The site addressed here, on a DUF1579 domain-containing protein from Gammaproteobacteria, posed a mixed chemical problem. Its strands present valines and aromatic rings, while the adjoining loops intersperse hydrophobic side chains with aspartates and glutamates. A binder therefore had to cover nonpolar surface while accommodating carboxylates that are costly to remove from water.

Target sequence: MTTGMARLRFMRGEWDVEAHVMGEEGEWTAIPLPKETTILPMLGGACHREEMPVSVDGTTTRLFFSWSYDKYRKVYRMISCDDAEGLMGVLEGNFEDGTETVVISNVNTGTAVLDAMGQPMFFSRLASTKTSADSFTDIVSESCDGGQSWYPVFRAIHTRKLD

Starting minibinder, 85 residues: HKKHMLTLMEDMVDLDPDQLKVPVSHFAIILIEFFKTQAKKADPETRKILIGLLENLKKVIKKDSTDEDAEKFIELMRQYLKAQQ

Computed backbone of the complex, before any changes:
Amino acid sequence: MTTGMARLRFMRGEWDVEAHVMGEEGEWTAIPLPKETTILPMLGGACHREEMPVSVDGTTTRLFFSWSYDKYRKVYRMISCDDAEGLMGVLEGNFEDGTETVVISNVNTGTAVLDAMGQPMFFSRLASTKTSADSFTDIVSESCDGGQSWYPVFRAIHTRKLD
Amino acid sequence: HKKHMLTLMEDMVDLDPDQLKVPVSHFAIILIEFFKTQAKKADPETRKILIGLLENLKKVIKKDSTDEDAEKFIELMRQYLKAQQ
């Protein structure tokens, strides 16, 4: 069984992106951005780096993501940072058995956004699924009940750019 | 699905203004699309609140946003939530 960062090789490359948010009737509603991303191996393949600008009505925020595999703890981790608030989100998890889907969340990492009482307001979960050699889909979900149930909020369908 | 967005907003309105920017920035794209969709079919009074939310969201997510920007956004969210009861 392929493990570690070698199993995430499908993410590497330059991608066209079809982004969606969850709509009122439970449907995915297309949004204009992001339209593309690039994911590169770094440190000899020990991690992946993704950096993308996100523009919301003329204000641009830069997002940074880095994936790694902790061989000691046998878990994938992804950090996320932005250029505005100095937050570092940490998500961790593994592939679902018998699937092409890696599932990570911040339920156990201590980096969730806090409510007024200093408790986690919600948790975030990312499921990344290899759908072909040239495609993969990300679904972001949220939990307001401690990770007991998850509501999908964002989807990004990636198709490898043709040169 | 509207219910999920209302639940998130209910948690946000209790935040101090200096705590608001993080969740608003995190959800900015989703909130904008939600408010736009709701505004298309809202009554005139609720639509005015939703337009105000869209305008003030832009102020909150700027790097130089102030506590006053956050306070205004919180107040508009409270008005919207009340209108949904």

All structures were predicted, and every change in binding was computed from them rather than measured. Each round mutated the template, meaning the best design up to that point, and only a variant that outranked it took its place. Residues belong to the binder unless assigned to the target.

## Round 1: M12K

M12, in helix 1, only grazed target M121. Replacing it with lysine was predicted to be severely damaging. The variant could not be placed reliably on the target. The methionine may support the binder's own packing, or occupy a space too nonpolar for a charge.

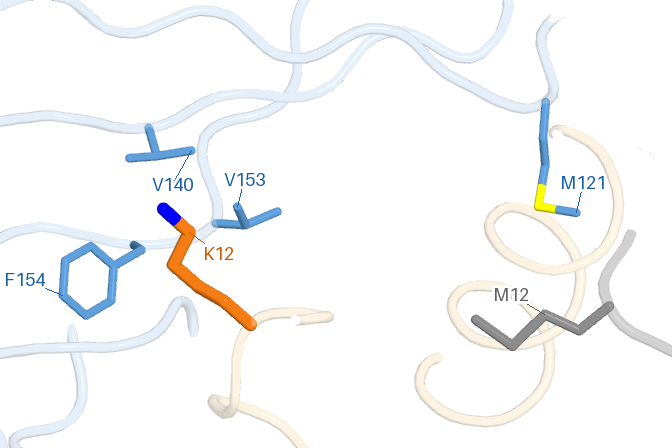
M12K overlaid on the template's pose near target M121, V140, V153 and F154, with the old side chain gray, the new one orange and target residues blue. The close-ups each come from a single predicted structure, whose polar contacts are dashed; a bond that most other predictions lack is treated as absent in the text.

## Round 2: F27Q and A28M

In helix 2, F27 lay against target F122 and E142, and A28 against target V56. The double mutation was predicted to be tolerated, without advantage, so the template was retained. Q27 still met target F122 and hydrogen-bonded to target E142, whereas M28 found no lasting partner and K21 lost its salt bridge to target E85. Gains and losses may have cancelled.

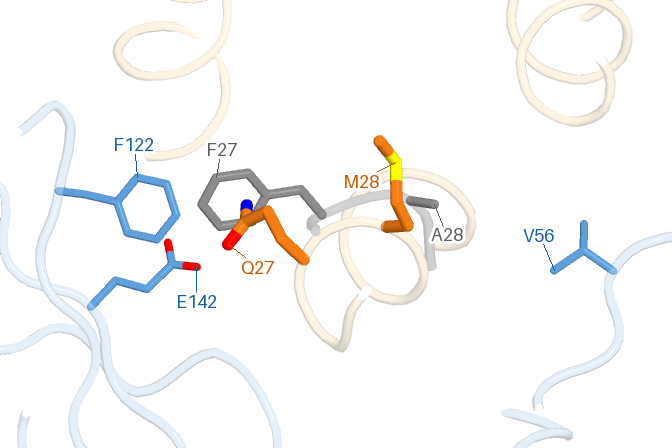
F27Q and A28M with target V56, F122 and E142.

## Round 3: E33M

E33, in helix 2, rested on target V21 and I31. Predicted affinity was essentially unchanged with methionine, which was not adopted. M33 merely brushed target I31, suggesting that the charge was dispensable but that greater hydrophobicity bought no additional packing.

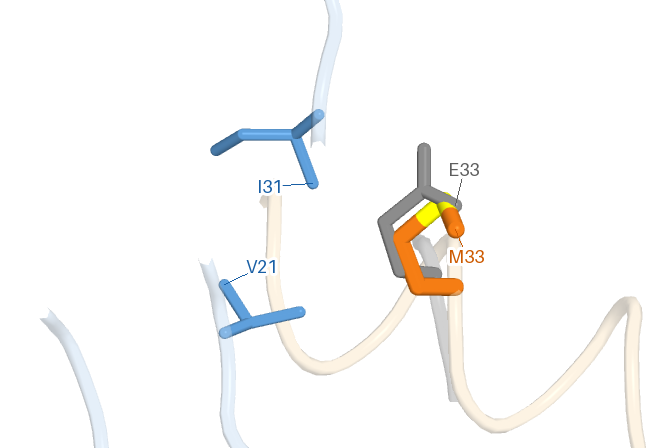
E33M with target V21 and I31.

## Round 4: F27M

The ring that contacted target F122 and E142 was now mutated alone. Predicted affinity rose, and F27M entered the template. M27 retained only the contact with target F122, while M12, L15 and H26 gained packing on target M121, A116 and V113, respectively. A slimmer, more flexible side chain may have let the surrounding surface settle closer.

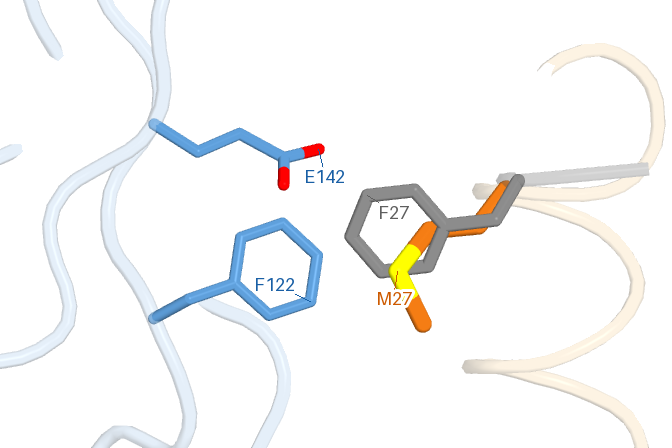
F27M with target F122 and E142.

## Round 5: L15N and M27Q

L15, in the loop after helix 1, lay across target D115, A116 and M121, and M27 touched target F122. The variant was a far poorer predicted binder, with no dependable binding geometry. Because glutamine at position 27 had been tolerated in round 2, loss of the leucine's nonpolar contact was the likelier cause, although it was not tested alone.

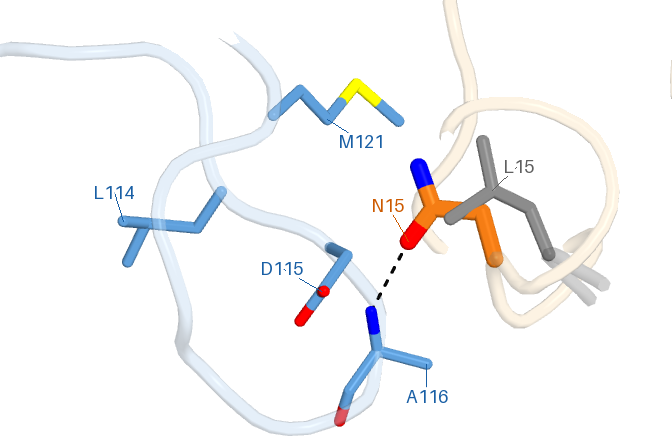
L15N with target L114, D115, A116 and M121.

## Round 6: K58N and K62I

K58, in helix 3, formed a salt bridge with target D57, and loop residue K62 scarcely reached target T59. Together the mutations were predicted to weaken binding. Both new residues engaged target T59, N58 by a hydrogen bond and I62 by packing, which apparently did not compensate for the lost ion pair.

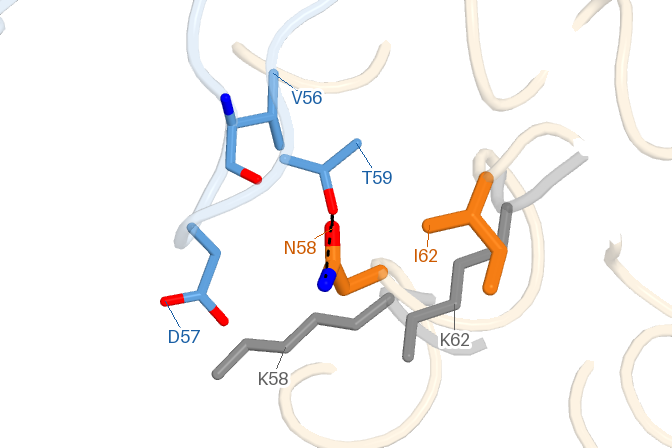
K58N and K62I with target V56, D57 and T59.

## Round 7: E33F

Phenylalanine replaced the glutamate lying on target V21 and I31. Predicted affinity fell sharply. F33 contacted target V21 and T29, and H26 separated from target F122. Since methionine had been tolerated here, the rigid bulk of the ring was a more plausible cause than removal of the charge.

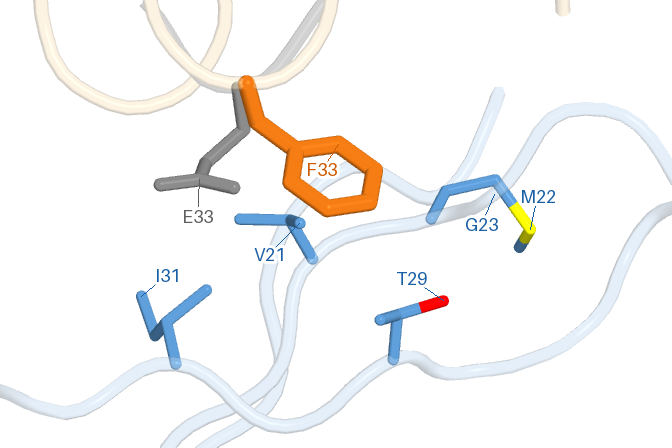
E33F with target V21, M22, G23, T29 and I31.

## Round 8: D14H and I29V

D14, in helix 1, made marginal contact with target A116, while I29, in helix 2, packed against target V54. The pair gave lower predicted affinity. H14 remained peripheral, and V29 met target I31 instead. The shorter side chain may have filled this hydrophobic patch less well, but an effect of the histidine could not be excluded.

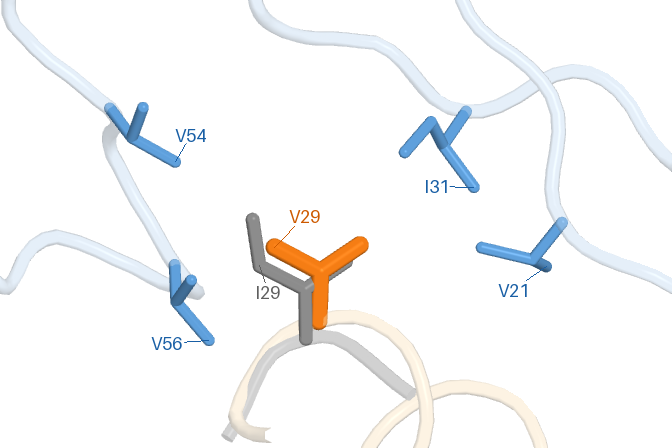
I29V with target V21, I31, V54 and V56.

## Round 9: L8R

L8, in helix 1, sat against target F122 and C144. Arginine was predicted to be damaging. R8 kept both contacts and even added a salt bridge to target E142, but H26 lost target V113. The cost of desolvating a charge at this nonpolar position probably exceeded the return from the ion pair.

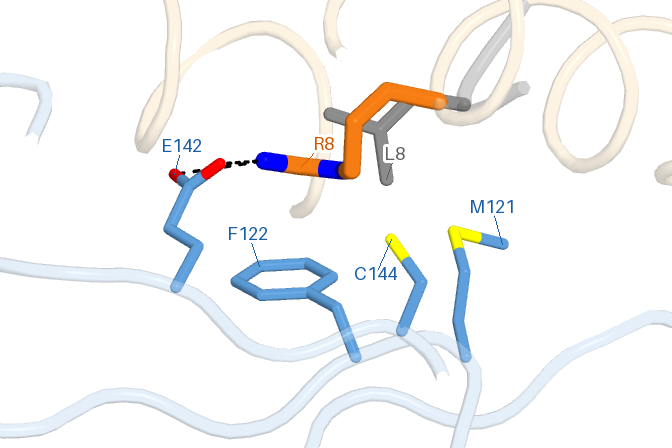
L8R with target M121, F122, E142 and C144.

## Round 10: K63P

K63, in the loop after helix 3, leaned on target D83. Proline was predicted to weaken binding greatly. P63 hardly reached that aspartate, and H26 lost target V113, although I29 gained target I31. Removing a positive charge beside an acidic loop and restricting the backbone could both have contributed.

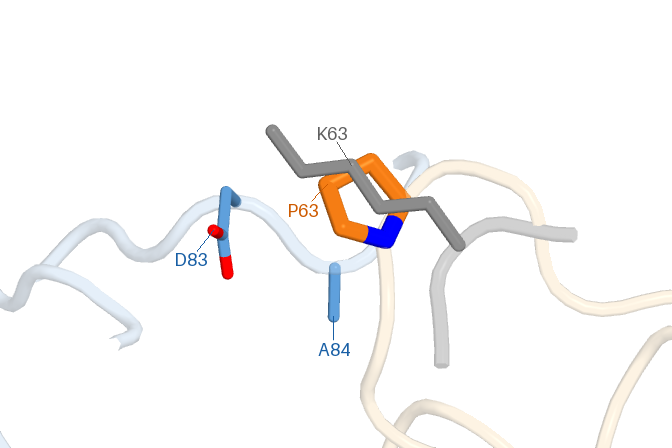
K63P with target D83 and A84.

## Round 11: S25R

S25, in helix 2, had no persistent contact with the target. Arginine was predicted to be advantageous and was carried forward. R25 packed against target T61 and formed salt bridges with target D82 and D83. Its length apparently brought a complementary charge to carboxylates beyond the reach of serine, without sacrificing an existing contact.

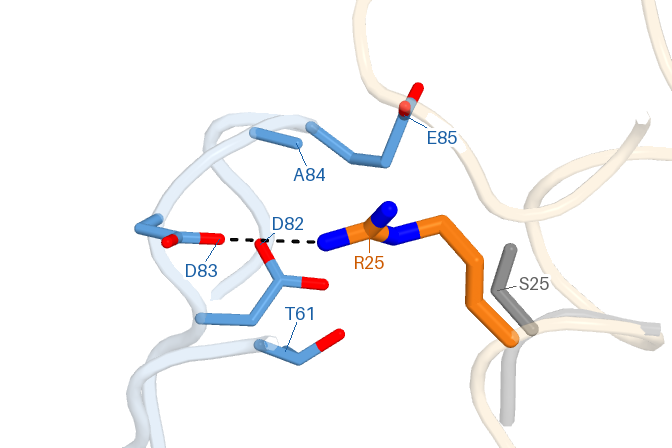
S25R with target T61, D82, D83, A84 and E85.

## Round 12: Q38E and K58R

Q38, in helix 2, hydrogen-bonded to target E24, and K58 was paired with target D57. Predicted affinity was much lower for the double mutant. E38 placed a negative charge close to target E24, while R58 touched target D57 without a salt bridge. Repulsion and the missing ion pair were both plausible causes, and their shares were unresolved.

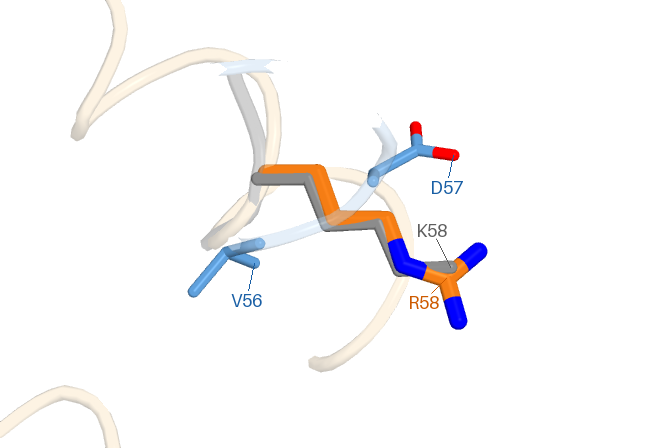
K58R with target V56 and D57.

## Round 13: I29W

Tryptophan replaced the isoleucine in contact with target V54. It was predicted to be tolerated but no better, leaving the template unchanged. W29 spread over target I31, P32 and V56 and hydrogen-bonded to the backbone of target S55. R25, however, lost both salt bridges, which may have offset the added contacts.

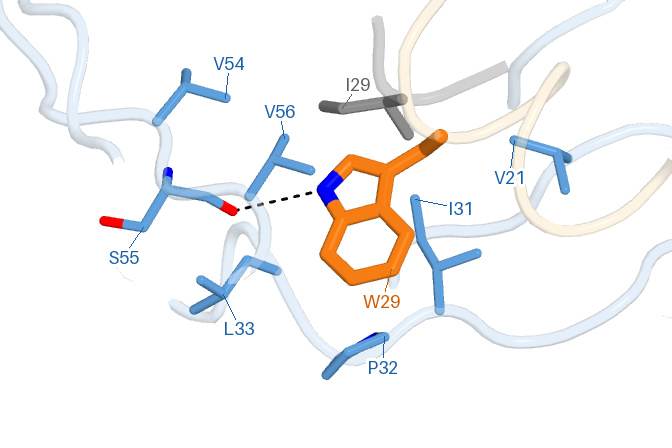
I29W with target V21, I31, P32, L33, V54, S55 and V56.

## Round 14: H1M and D11K

The N-terminal H1 packed against target M22, G23 and Y151, with hydrogen bonds to the first and last of these. D11, in helix 1, touched target M121. The variant was a better predicted binder and became the template. M1 kept the packing on target M22 and Y151 and its backbone hydrogen bond to the tyrosine. K11 added a hydrogen bond to the backbone of target M121, and V22 and P23 gained contacts with target V113 and M121, respectively. A nonpolar terminal side chain, a charge reversal facing an acidic target, or both may have helped.

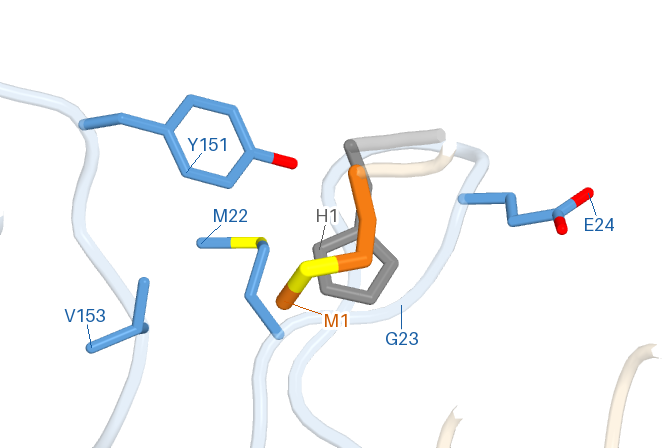
H1M with target M22, G23, E24, Y151 and V153.

## Round 15: L8W and Q38H

L8 contacted target F122 and C144, and Q38 donated a hydrogen bond to target E24. Predicted affinity fell steeply. H38 preserved that bond, but W8 lost target C144, and the contacts gained by K11, V22 and P23 in round 14 disappeared. The large indole may have pried this region apart, although neither mutation was examined separately.

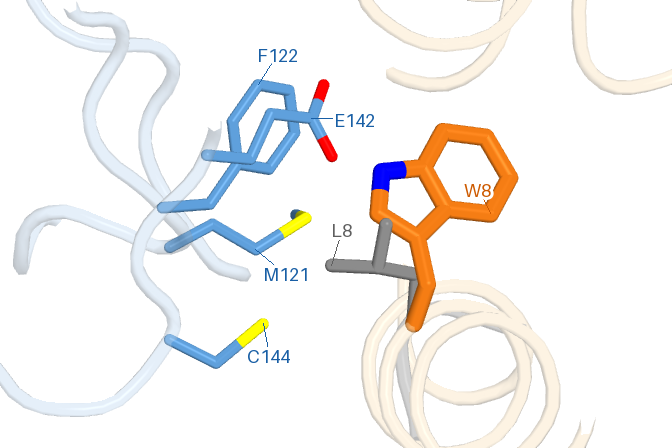
L8W with target M121, F122, E142 and C144.

## Round 16: K21N and K41R

At opposite ends of helix 2, K21 and K41 formed salt bridges with target E85 and E24, respectively. Predicted affinity stayed about level, and the lysines were retained. N21 only skimmed target A84, as R41 did target E24, and V22 lost target V113. These two ion pairs seemed to contribute little, perhaps because water screened them.

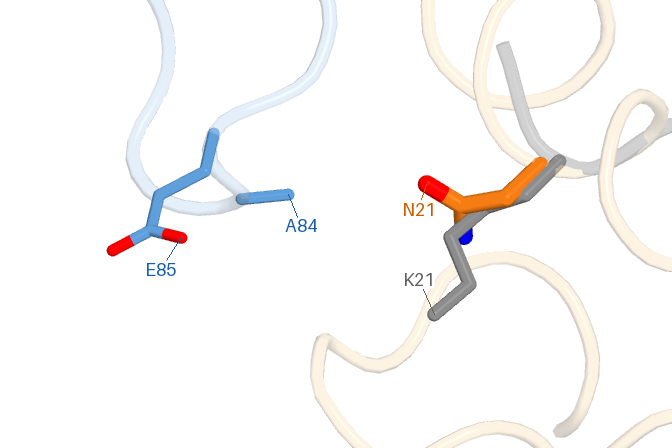
K21N with target A84 and E85.

## Round 17: M27A

The methionine resting on target F122 was truncated to alanine. The result was a poorer predicted binder. A27 made no sustained target contact, and K11 lost its hydrogen bond to target M121. Despite gains at H4, R25 and I30, a methyl group was probably too small to occupy this space.

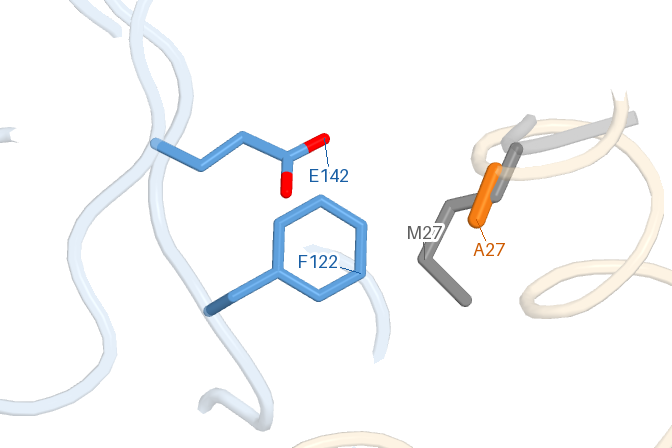
M27A with target F122 and E142.

## Round 18: M27N and I32N

Along helix 2, M27 contacted target F122 and I32 contacted target V56. The two asparagines were predicted to strengthen binding and were adopted. N32 still met target V56, whereas N27 only lightly touched target F122 and E142. H4 gained packing on target E142, and K11 lost its hydrogen bond to target M121. These contacts did not readily explain the improvement, which could not be assigned to either mutation.

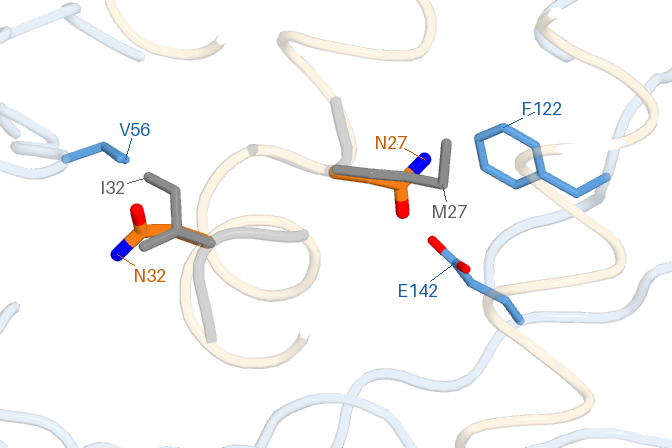
M27N and I32N with target V56, F122 and E142.

## The resulting design

The round 18 variant ranked highest overall. It differed from the start by H1M, D11K, S25R, F27N and I32N, and had far higher predicted affinity and a confidently modelled interface.

Final sequence: MKKHMLTLMEKMVDLDPDQLKVPVRHNAIILNEFFKTQAKKADPETRKILIGLLENLKKVIKKDSTDEDAEKFIELMRQYLKAQQ

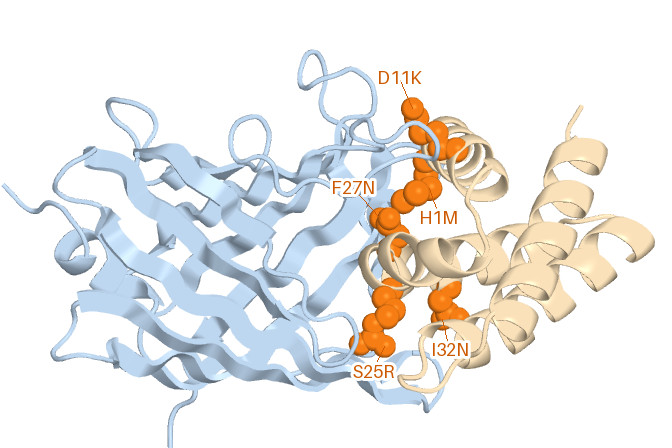
The final complex, with the target pale blue, the binder pale orange and side chains differing from the start as orange spheres.

## Preferences of the site

The predictions favored nonpolar coverage around target M121 and F122, supplied by L8, M12, L15 and P23. Variants that put a charge, an amide or a large ring at position 8, 12 or 15 all ranked lower, although some carried a second mutation. M1 and H4 covered target Y151, and M1 was favored jointly with K11. On the target's valines, I29, I30 and I61 supplied aliphatic packing. Position 27 did best with a medium-sized side chain, either methionine or asparagine accompanied by N32, rather than phenylalanine or alanine. Position 33 accepted flexible glutamate or methionine, but not phenylalanine.

At the acidic loops, the predictions favored cations and hydrogen-bond donors: R25 at target D82 and D83, K58 at target D57, K63 beside target D83, and Q38 at target E24. The salt bridges of K21 and K41 appeared dispensable. Overall, the computed ranking argued for placing positive charge where it reaches these loops without displacing nonpolar packing, and for avoiding proline at position 63 and, probably, an acid facing target E24.